Student: How does the starting design sit on its target, a Lactiplantibacillus sugar phosphate isomerase/epimerase family protein?
Target: MKIGINTAIYESQVQAGATQLECLKTLVTRFDVSAVEVRGEFFKPETRSAELLATTPIQVTIENQPNANGDLATFESDVAWVKSQKLSLGYTFDSGNWYWIDQQPEPAFAALKSAITVFHLKDIKDQTTVMLGQGATDWHSLLGQLSPEIPVFLEYNIAAADLSGQIDLVKQALS
Starting binder: QTNEEFKQDIIDYIKMKIKKGNKKEQKRLKKLLKRLKKMKNPSAIELFFILLNVFKVLGLFKALDALDDIFFQ

Predicted complex (target, then binder):
């Protein structure tokens, strides 16, 4: 079971001068997480390559984005095309992005399930990211169908006081 | 698959995405296509990096800038 957190949750701290490395240390020492996904835009120009190399090996992925190119039929075609080229490139499923293009994560998951290498978990209500359980996504069912080797990253704004509770919800759904 | 076959497959992929793209995407993809066509005997790594830039234009990657520094220094 791999539950991770994307360092996007620390955006305000990084904008205030904290480094991504400092945020990572806080995350792994205070919370029971087995993986961390890093953001390229949080690397400083002078240390960008060094920080990238100092983290765990980073798999590059394509991800269904909340735009026309992230449409299910289009993204499915791109995944198939990448596979035909035998590339070492992963596929990130973001459960929340579908709502911005009038699609639903559940049928999209059914179509893409076998290709997923990374899962980004969000819950959405009225095109607003909300805490898990407060939105329209059947994320408990999606996580129950996910292969156990696939890392699940929480990628939304989570107040420090809520983080343990959100992680525990995901752990219960993956158990 | 040879590097020239891979190059041609990427060319065909870019052309398809140009047909479906908005004006901003079309302009950026045409620049990448021109750059790709000028590459003589490109390595697989060079071709892969062109493809990652195509995905960046399509809005499929947010971390591609960090990867650029690694491969094209």
């Amino acid at each position: 079971m791999k539950i991770g957190i994307n360092t996007a949750i620390y955006e305000s701290q990084v904008q205030a001068g904290a480094t991504q490395l400092e945020c990572l240390k806080t995350l792994v020492t205070r919370f029971d997480v087995s993986a961390v996904e890093v953001r390229g835009e949080f690397f400083k120009p002078e240390t960008r390559s060094a920080e990238l190399l100092a983290t765990t090996p980073i798999q590059v992925t394509i991800e269904n984005q909340p735009n026309a190119n992230g449409d299910l039929a289009t993204f499915e075609s791109d995944v198939a095309w990448v596979k035909s080229q035998k590339l070492s490139l992963g596929y990130t499923f973001d459960s929340g992005n579908w709502y911005w293009i009038d699609q639903q994560p559940e049928p999209a998951f059914a179509a893409l399930k076998s290709a997923i290498t990374v899962f980004h978990l969000k819950d959405i209500k009225d095109q607003t990211t909300v805490m898990l359980g407060q939105g329209a996504t059947d994320w408990h069912s999606l996580l129950g169908q996910l292969s156990p080797e696939i890392p699940v990253f929480l990628e939304y704004n989570i107040a420090a006081a809520d983080l343990s509770g959100q992680i525990d919800l995901v752990k219960q759904a993956l158990s | 698959q040879t590097n020239e076959e891979f190059k041609q497959d990427i060319i065909d992929y870019i052309k398809m995405k140009i047909k479906k793209g908005n004006k901003k995407e079309q302009k950026r993809l045409k620049k990448l296509l021109k750059r790709l066509k000028k590459m003589k005997n490109p390595s697989a790594i060079e071709l892969f990096f062109i493809l990652l830039n195509v995905f960046k234009v399509l809005g499929l990657f947010k971390a591609l800038d960090a990867l650029d520094d690694i491969f094209f220094q």

Tutor: Binder helix 1 lies against target Asp78, Trp81 and Gln85, helix 3 covers Ile62, Leu87 and Leu89, and a strand meets Val60. All structures and outcomes here are computed predictions, untested by experiment.

Student: Does D65L, in the binder's strand, improve affinity?

Tutor: Yes, predicted affinity improves, making this the baseline. Asp65 had no steady contact. In a shifted pose, leucine touches target Leu24, Val38 and Thr56 and pairs backbones with Val36. This greasy patch probably suits it better than a charge.

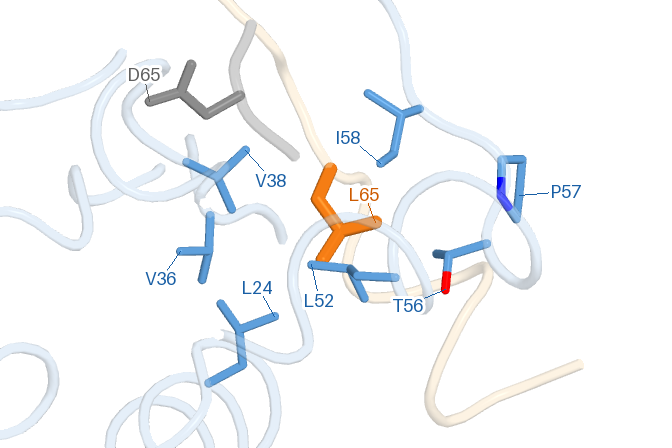
D65L near target Leu24, Val36 and Val38, with the old side chain gray, the new orange and the target blue. Each close-up shows one of several predicted models, with close polar atoms joined by dashes; some don't hold up in repeat predictions, and the text doesn't count them.

Student: What happens with K17D and E25D, in helices 1 and 2?

Tutor: Predicted binding drops sharply, so the baseline stays. Lys17 formed a salt bridge with target Asp78, and Glu25 hydrogen-bonded to Asn69. Now no reliable pose emerges. Losing the bridge may matter, but the swaps aren't separated.

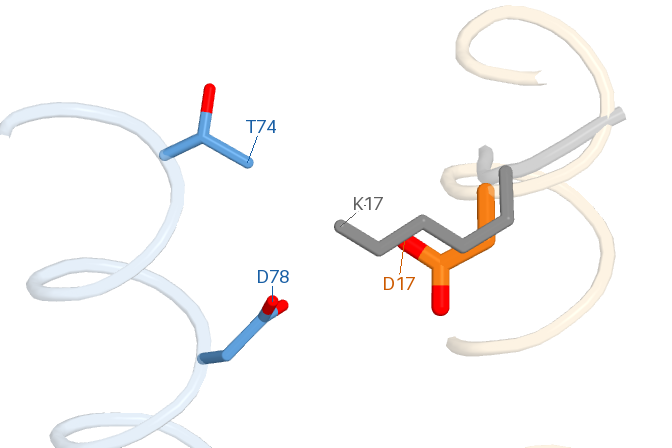
K17D beside target Thr74 and Asp78.

Student: Do I10V and F49D, in helices 1 and 3, make a stronger or weaker binder?

Tutor: A stronger one in the model, and both carry forward. Position 10 only grazes target Trp81 either way. Phe49 had no lasting partner, whereas aspartate hydrogen-bonds to the backbone of target Ser49 and Ala50, plausibly anchoring helix 3.

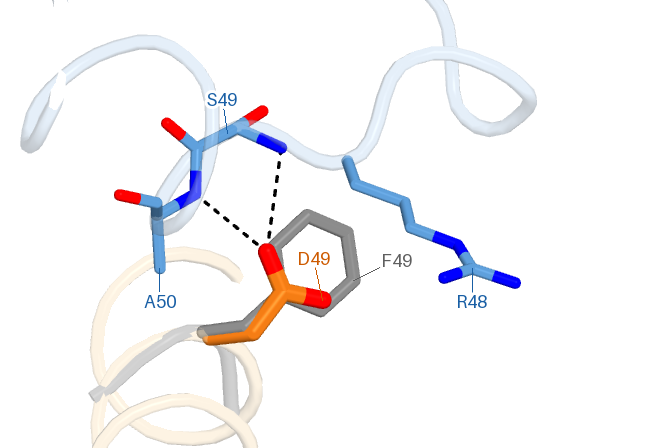
F49D beside target Arg48, Ser49 and Ala50.

Student: True or false: F61M and A66V, both in the strand, weaken binding.

Tutor: False, predicted binding strengthens, and both join the baseline. Flexible methionine keeps phenylalanine's contact with target Val60 and trades Gly40 for Phe42 and Phe43. Ala66 made little contact, while valine rests against target Gln59. Either could be helping.

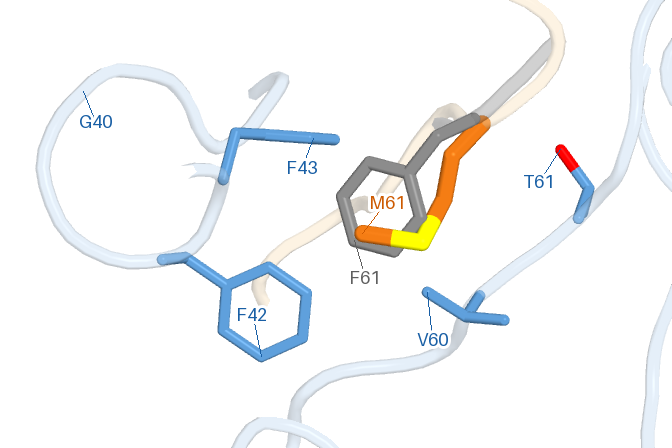
F61M among target Phe42, Phe43 and Val60.

Student: Does L67Y, in helix 4, improve affinity?

Tutor: No, predicted affinity is about equal, so leucine stays. Tyrosine keeps the packing and backbone bond with target Ser34 but loses Val28, Val33, Ala35 and Val36. The contacts don't explain why that costs so little.

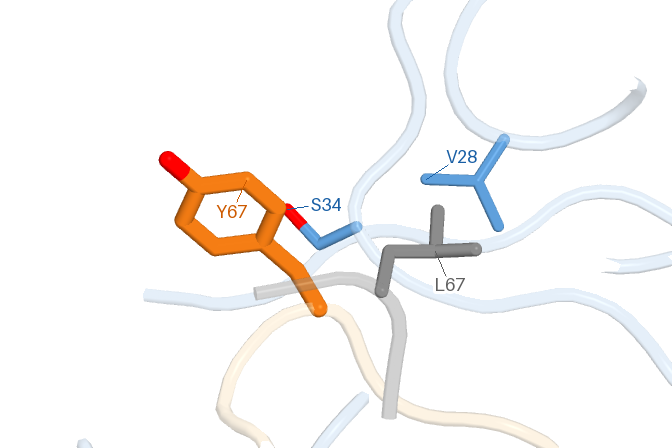
L67Y near target Val28 and Ser34, with the old binder overlaid on the new pose.

Student: What do Q1K at the N-terminus and F55Y in helix 3 do?

Tutor: Predicted binding decreases, and neither is kept. Position 1 still hydrogen-bonds to target Gln85, though binder Asp9 stops doing so. Tyrosine retains target Ile62 and Leu89 and adds Val82. Its hydroxyl may suit that oily pocket poorly, but this round can't assign blame.

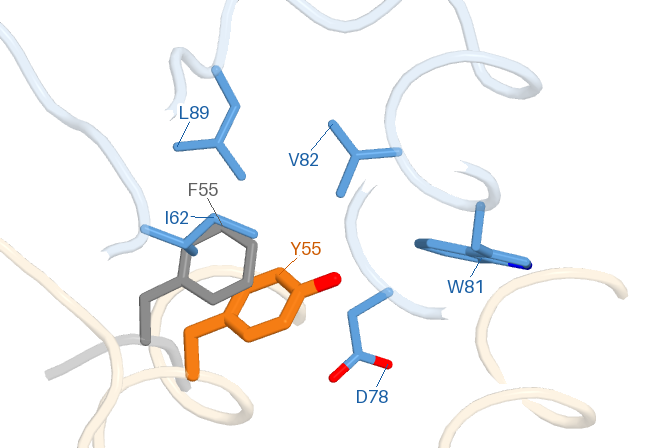
F55Y among target Ile62, Val82 and Leu89.

Student: Is the D49Y and L65D variant stronger or weaker than the baseline?

Tutor: Much weaker, by prediction, and it is dropped. The pose shifts and neither new residue finds a steady partner. Asp49's bonds to the target's Ser49 and Ala50 backbone vanish, as does Leu65's pairing with Val36. Both losses probably count.

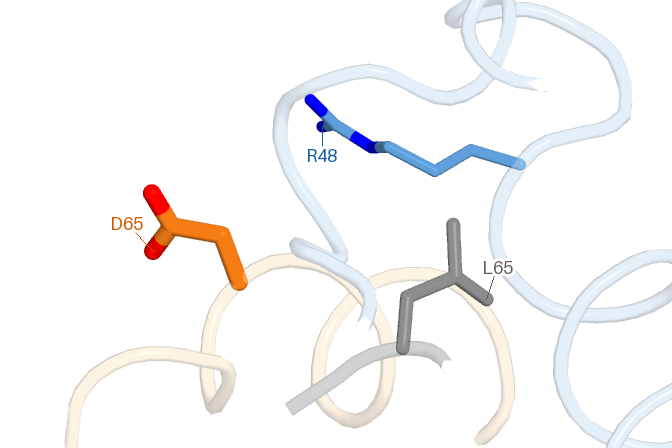
L65D with target Arg48, the old binder overlaid on the new pose.

Student: True or false: D9F in helix 1 with L64E in the strand weakens binding.

Tutor: True, predicted binding is far weaker, so both are discarded. Phe9 touches target Gln85 without aspartate's hydrogen bond. Leu64 nestled against target Val118 and Phe153; glutamate instead bonds to His120 and sits near Glu37, where like charges may repel.

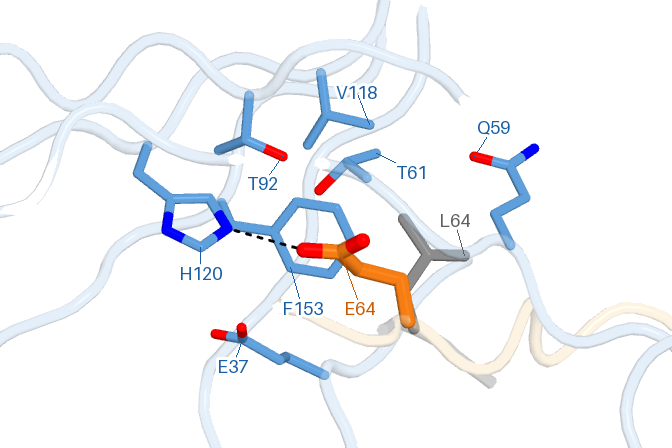
L64E among target Glu37, Val118, His120 and Phe153.

Student: Does K17Y with the strand swap K62R improve affinity?

Tutor: No, predicted affinity is far poorer, and the baseline holds. Tyr17 replaces the salt bridge to target Asp78 with a hydrogen bond. Lys62 bridged target Glu37, Glu63 and Glu155, but arginine bridges only Glu63. Positive charge alone may not suffice there.

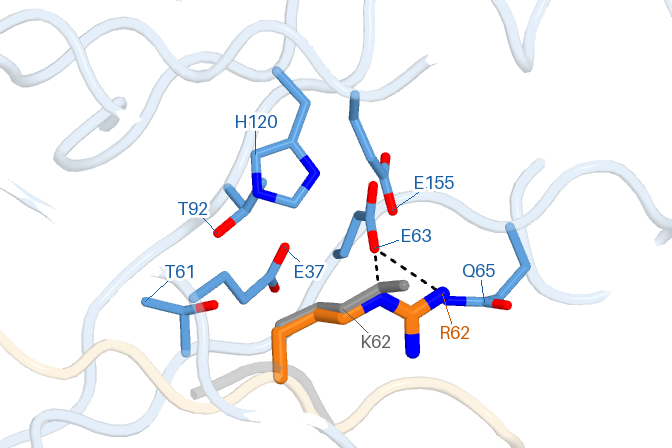
K62R near target Glu37, Glu63 and Glu155.

Student: What happens with L65R alone?

Tutor: Predicted binding decreases, so leucine remains. Arginine trades target Val36 and Pro57 for Val38, Leu53, Thr56 and Ile58, and its backbone pairs with Val38. Despite touching more, its charge probably suits this nonpolar stretch poorly, as aspartate's seemed to.

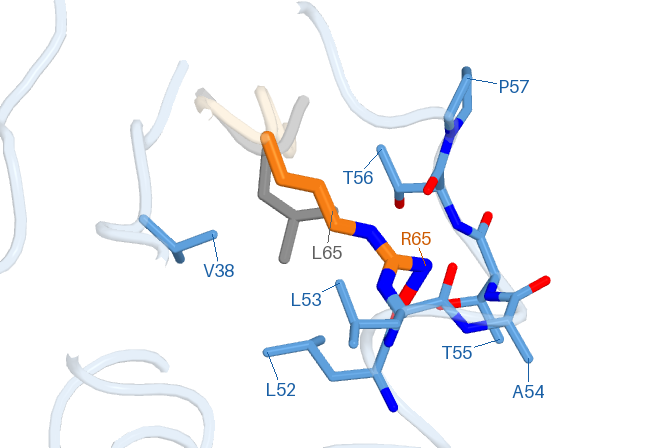
L65R near target Val38, Leu53 and Thr56.

Student: Does N53D, in helix 3, give a stronger or weaker binder?

Tutor: A far weaker one in the model, and it is set aside. Asparagine only brushed target Pro45, and aspartate merely grazes Arg48. However, nearby binder Asp49 loses its bonds to the target backbone. Perhaps a second negative charge unsettles that anchor.

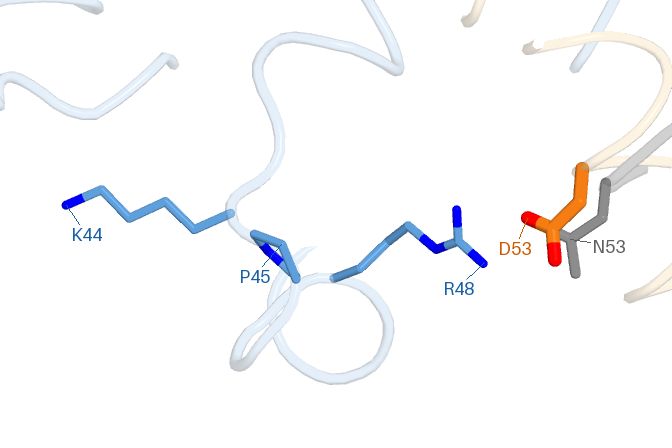
N53D near target Pro45 and Arg48.

Student: True or false: F48Y in helix 3 with A63L in the strand weakens binding.

Tutor: False, predicted binding barely shifts, and the baseline stands. Tyr48 keeps phenylalanine's contacts with target Ala50, Leu87 and Leu89. The larger Leu63 leaves target Val38, Phe42 and Phe43 for Leu53, Ile58 and Val60, apparently exchanging one hydrophobic seat for another.

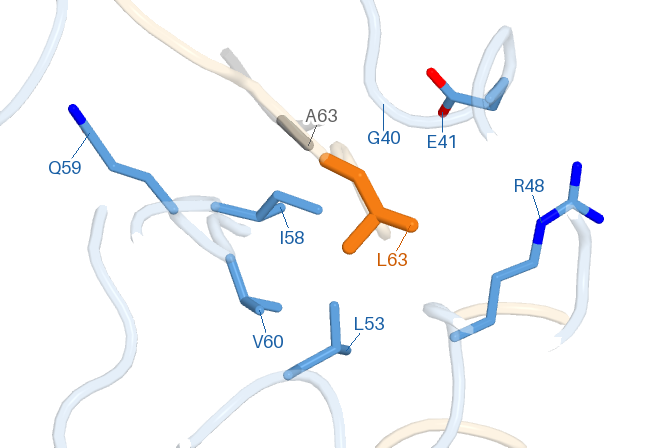
A63L near target Leu53, Ile58 and Val60.

Student: Does K17M with E25D improve affinity?

Tutor: No, predicted affinity falls steeply, so neither stays. Asp25 preserves the hydrogen bond to target Asn69, but neutral Met17 scarcely reaches Asp78. Every round replacing Lys17 has fared badly, which points to its salt bridge, though each included another swap.

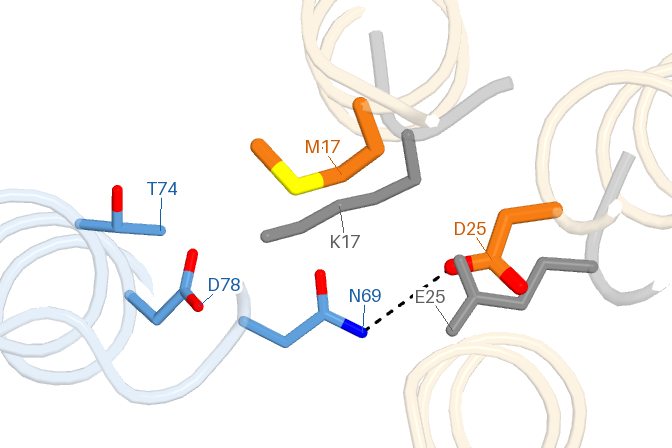
K17M and E25D near target Asn69 and Asp78.

Student: What follows from Y13M in helix 1 and L60H in the loop before the strand?

Tutor: Predicted binding decreases, and the baseline is unchanged. Met13 keeps target Trp81 but lacks tyrosine's hydrogen bond to Asp78. His60 bonds to Asp78 and adds Asn69 and Phe75 to leucine's Ile62 contact. Binder Leu67 loses some packing, so the gains may come at a cost elsewhere.

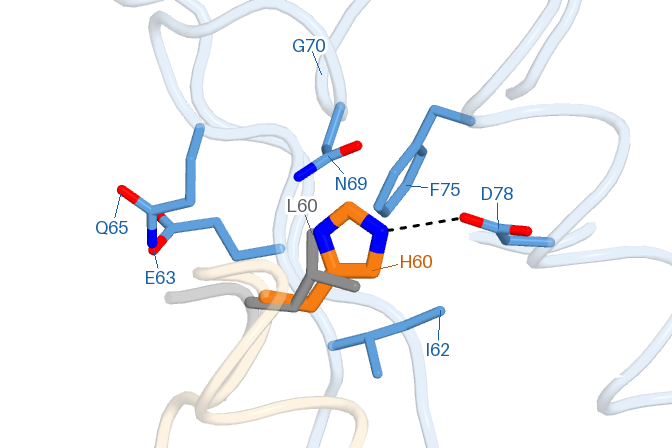
L60H among target Ile62, Asn69, Phe75 and Asp78.

Student: Is the L60Y and K62Y variant stronger or weaker?

Tutor: Weaker, by prediction, and it isn't kept. The pose moves. Tyr60 hydrogen-bonds to target Asn69 and Asp78 but loses leucine's backbone pairing with Glu63. Tyr62 contacts target Gly40, Val60 and Ser49, abandoning lysine's salt bridges, a plausible cause of the decline.

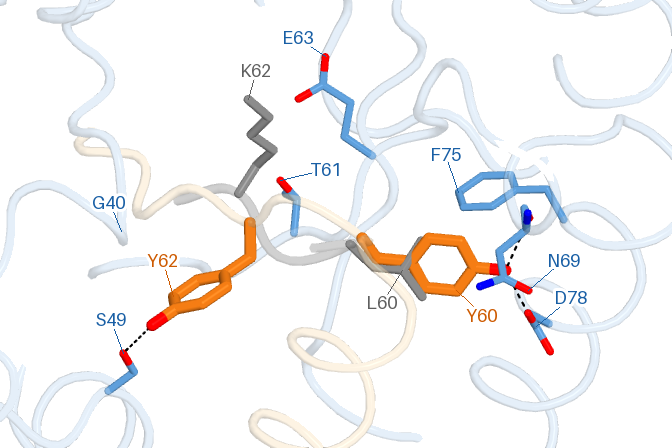
K62Y and L60Y near target Gly40, Ser49, Asn69 and Asp78.

Student: Which design comes out best?

Tutor: The round 4 baseline, carrying I10V, F49D, F61M, D65L and A66V. It has a confident modelled interface and is predicted to bind far better than the start.
Final binder: QTNEEFKQDVIDYIKMKIKKGNKKEQKRLKKLLKRLKKMKNPSAIELFDILLNVFKVLGLMKALLVLDDIFFQ

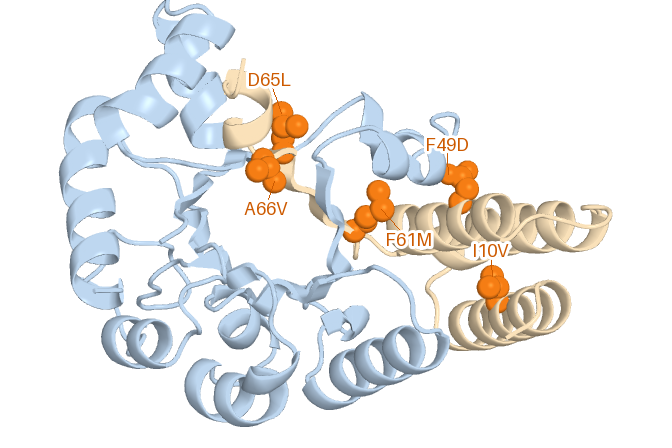
The final complex, with the target pale blue, the binder pale orange and changed side chains as orange spheres.

Student: What does this target want from a binder?

Tutor: The predictions favor a strand that pairs with the target backbone and presents nonpolar side chains at binder positions 61, 64 and 65, with Leu65 the best-supported choice. Helix 3 supplies hydrophobic packing through Phe48 and Phe55, plus Asp49 to accept hydrogen bonds from the target backbone. Lys17 and Lys62 meet the target's acidic residues, while Asp9 and Tyr13 hydrogen-bond to target Gln85 and Asp78. Binder positions 48, 63 and 67 seem to tolerate some added bulk.

The predictions argue against charge at 65 and aspartate at 53. Less certainly, because those swaps came in pairs, they also disfavor glutamate at 64, polar rings at 60 and replacing either lysine.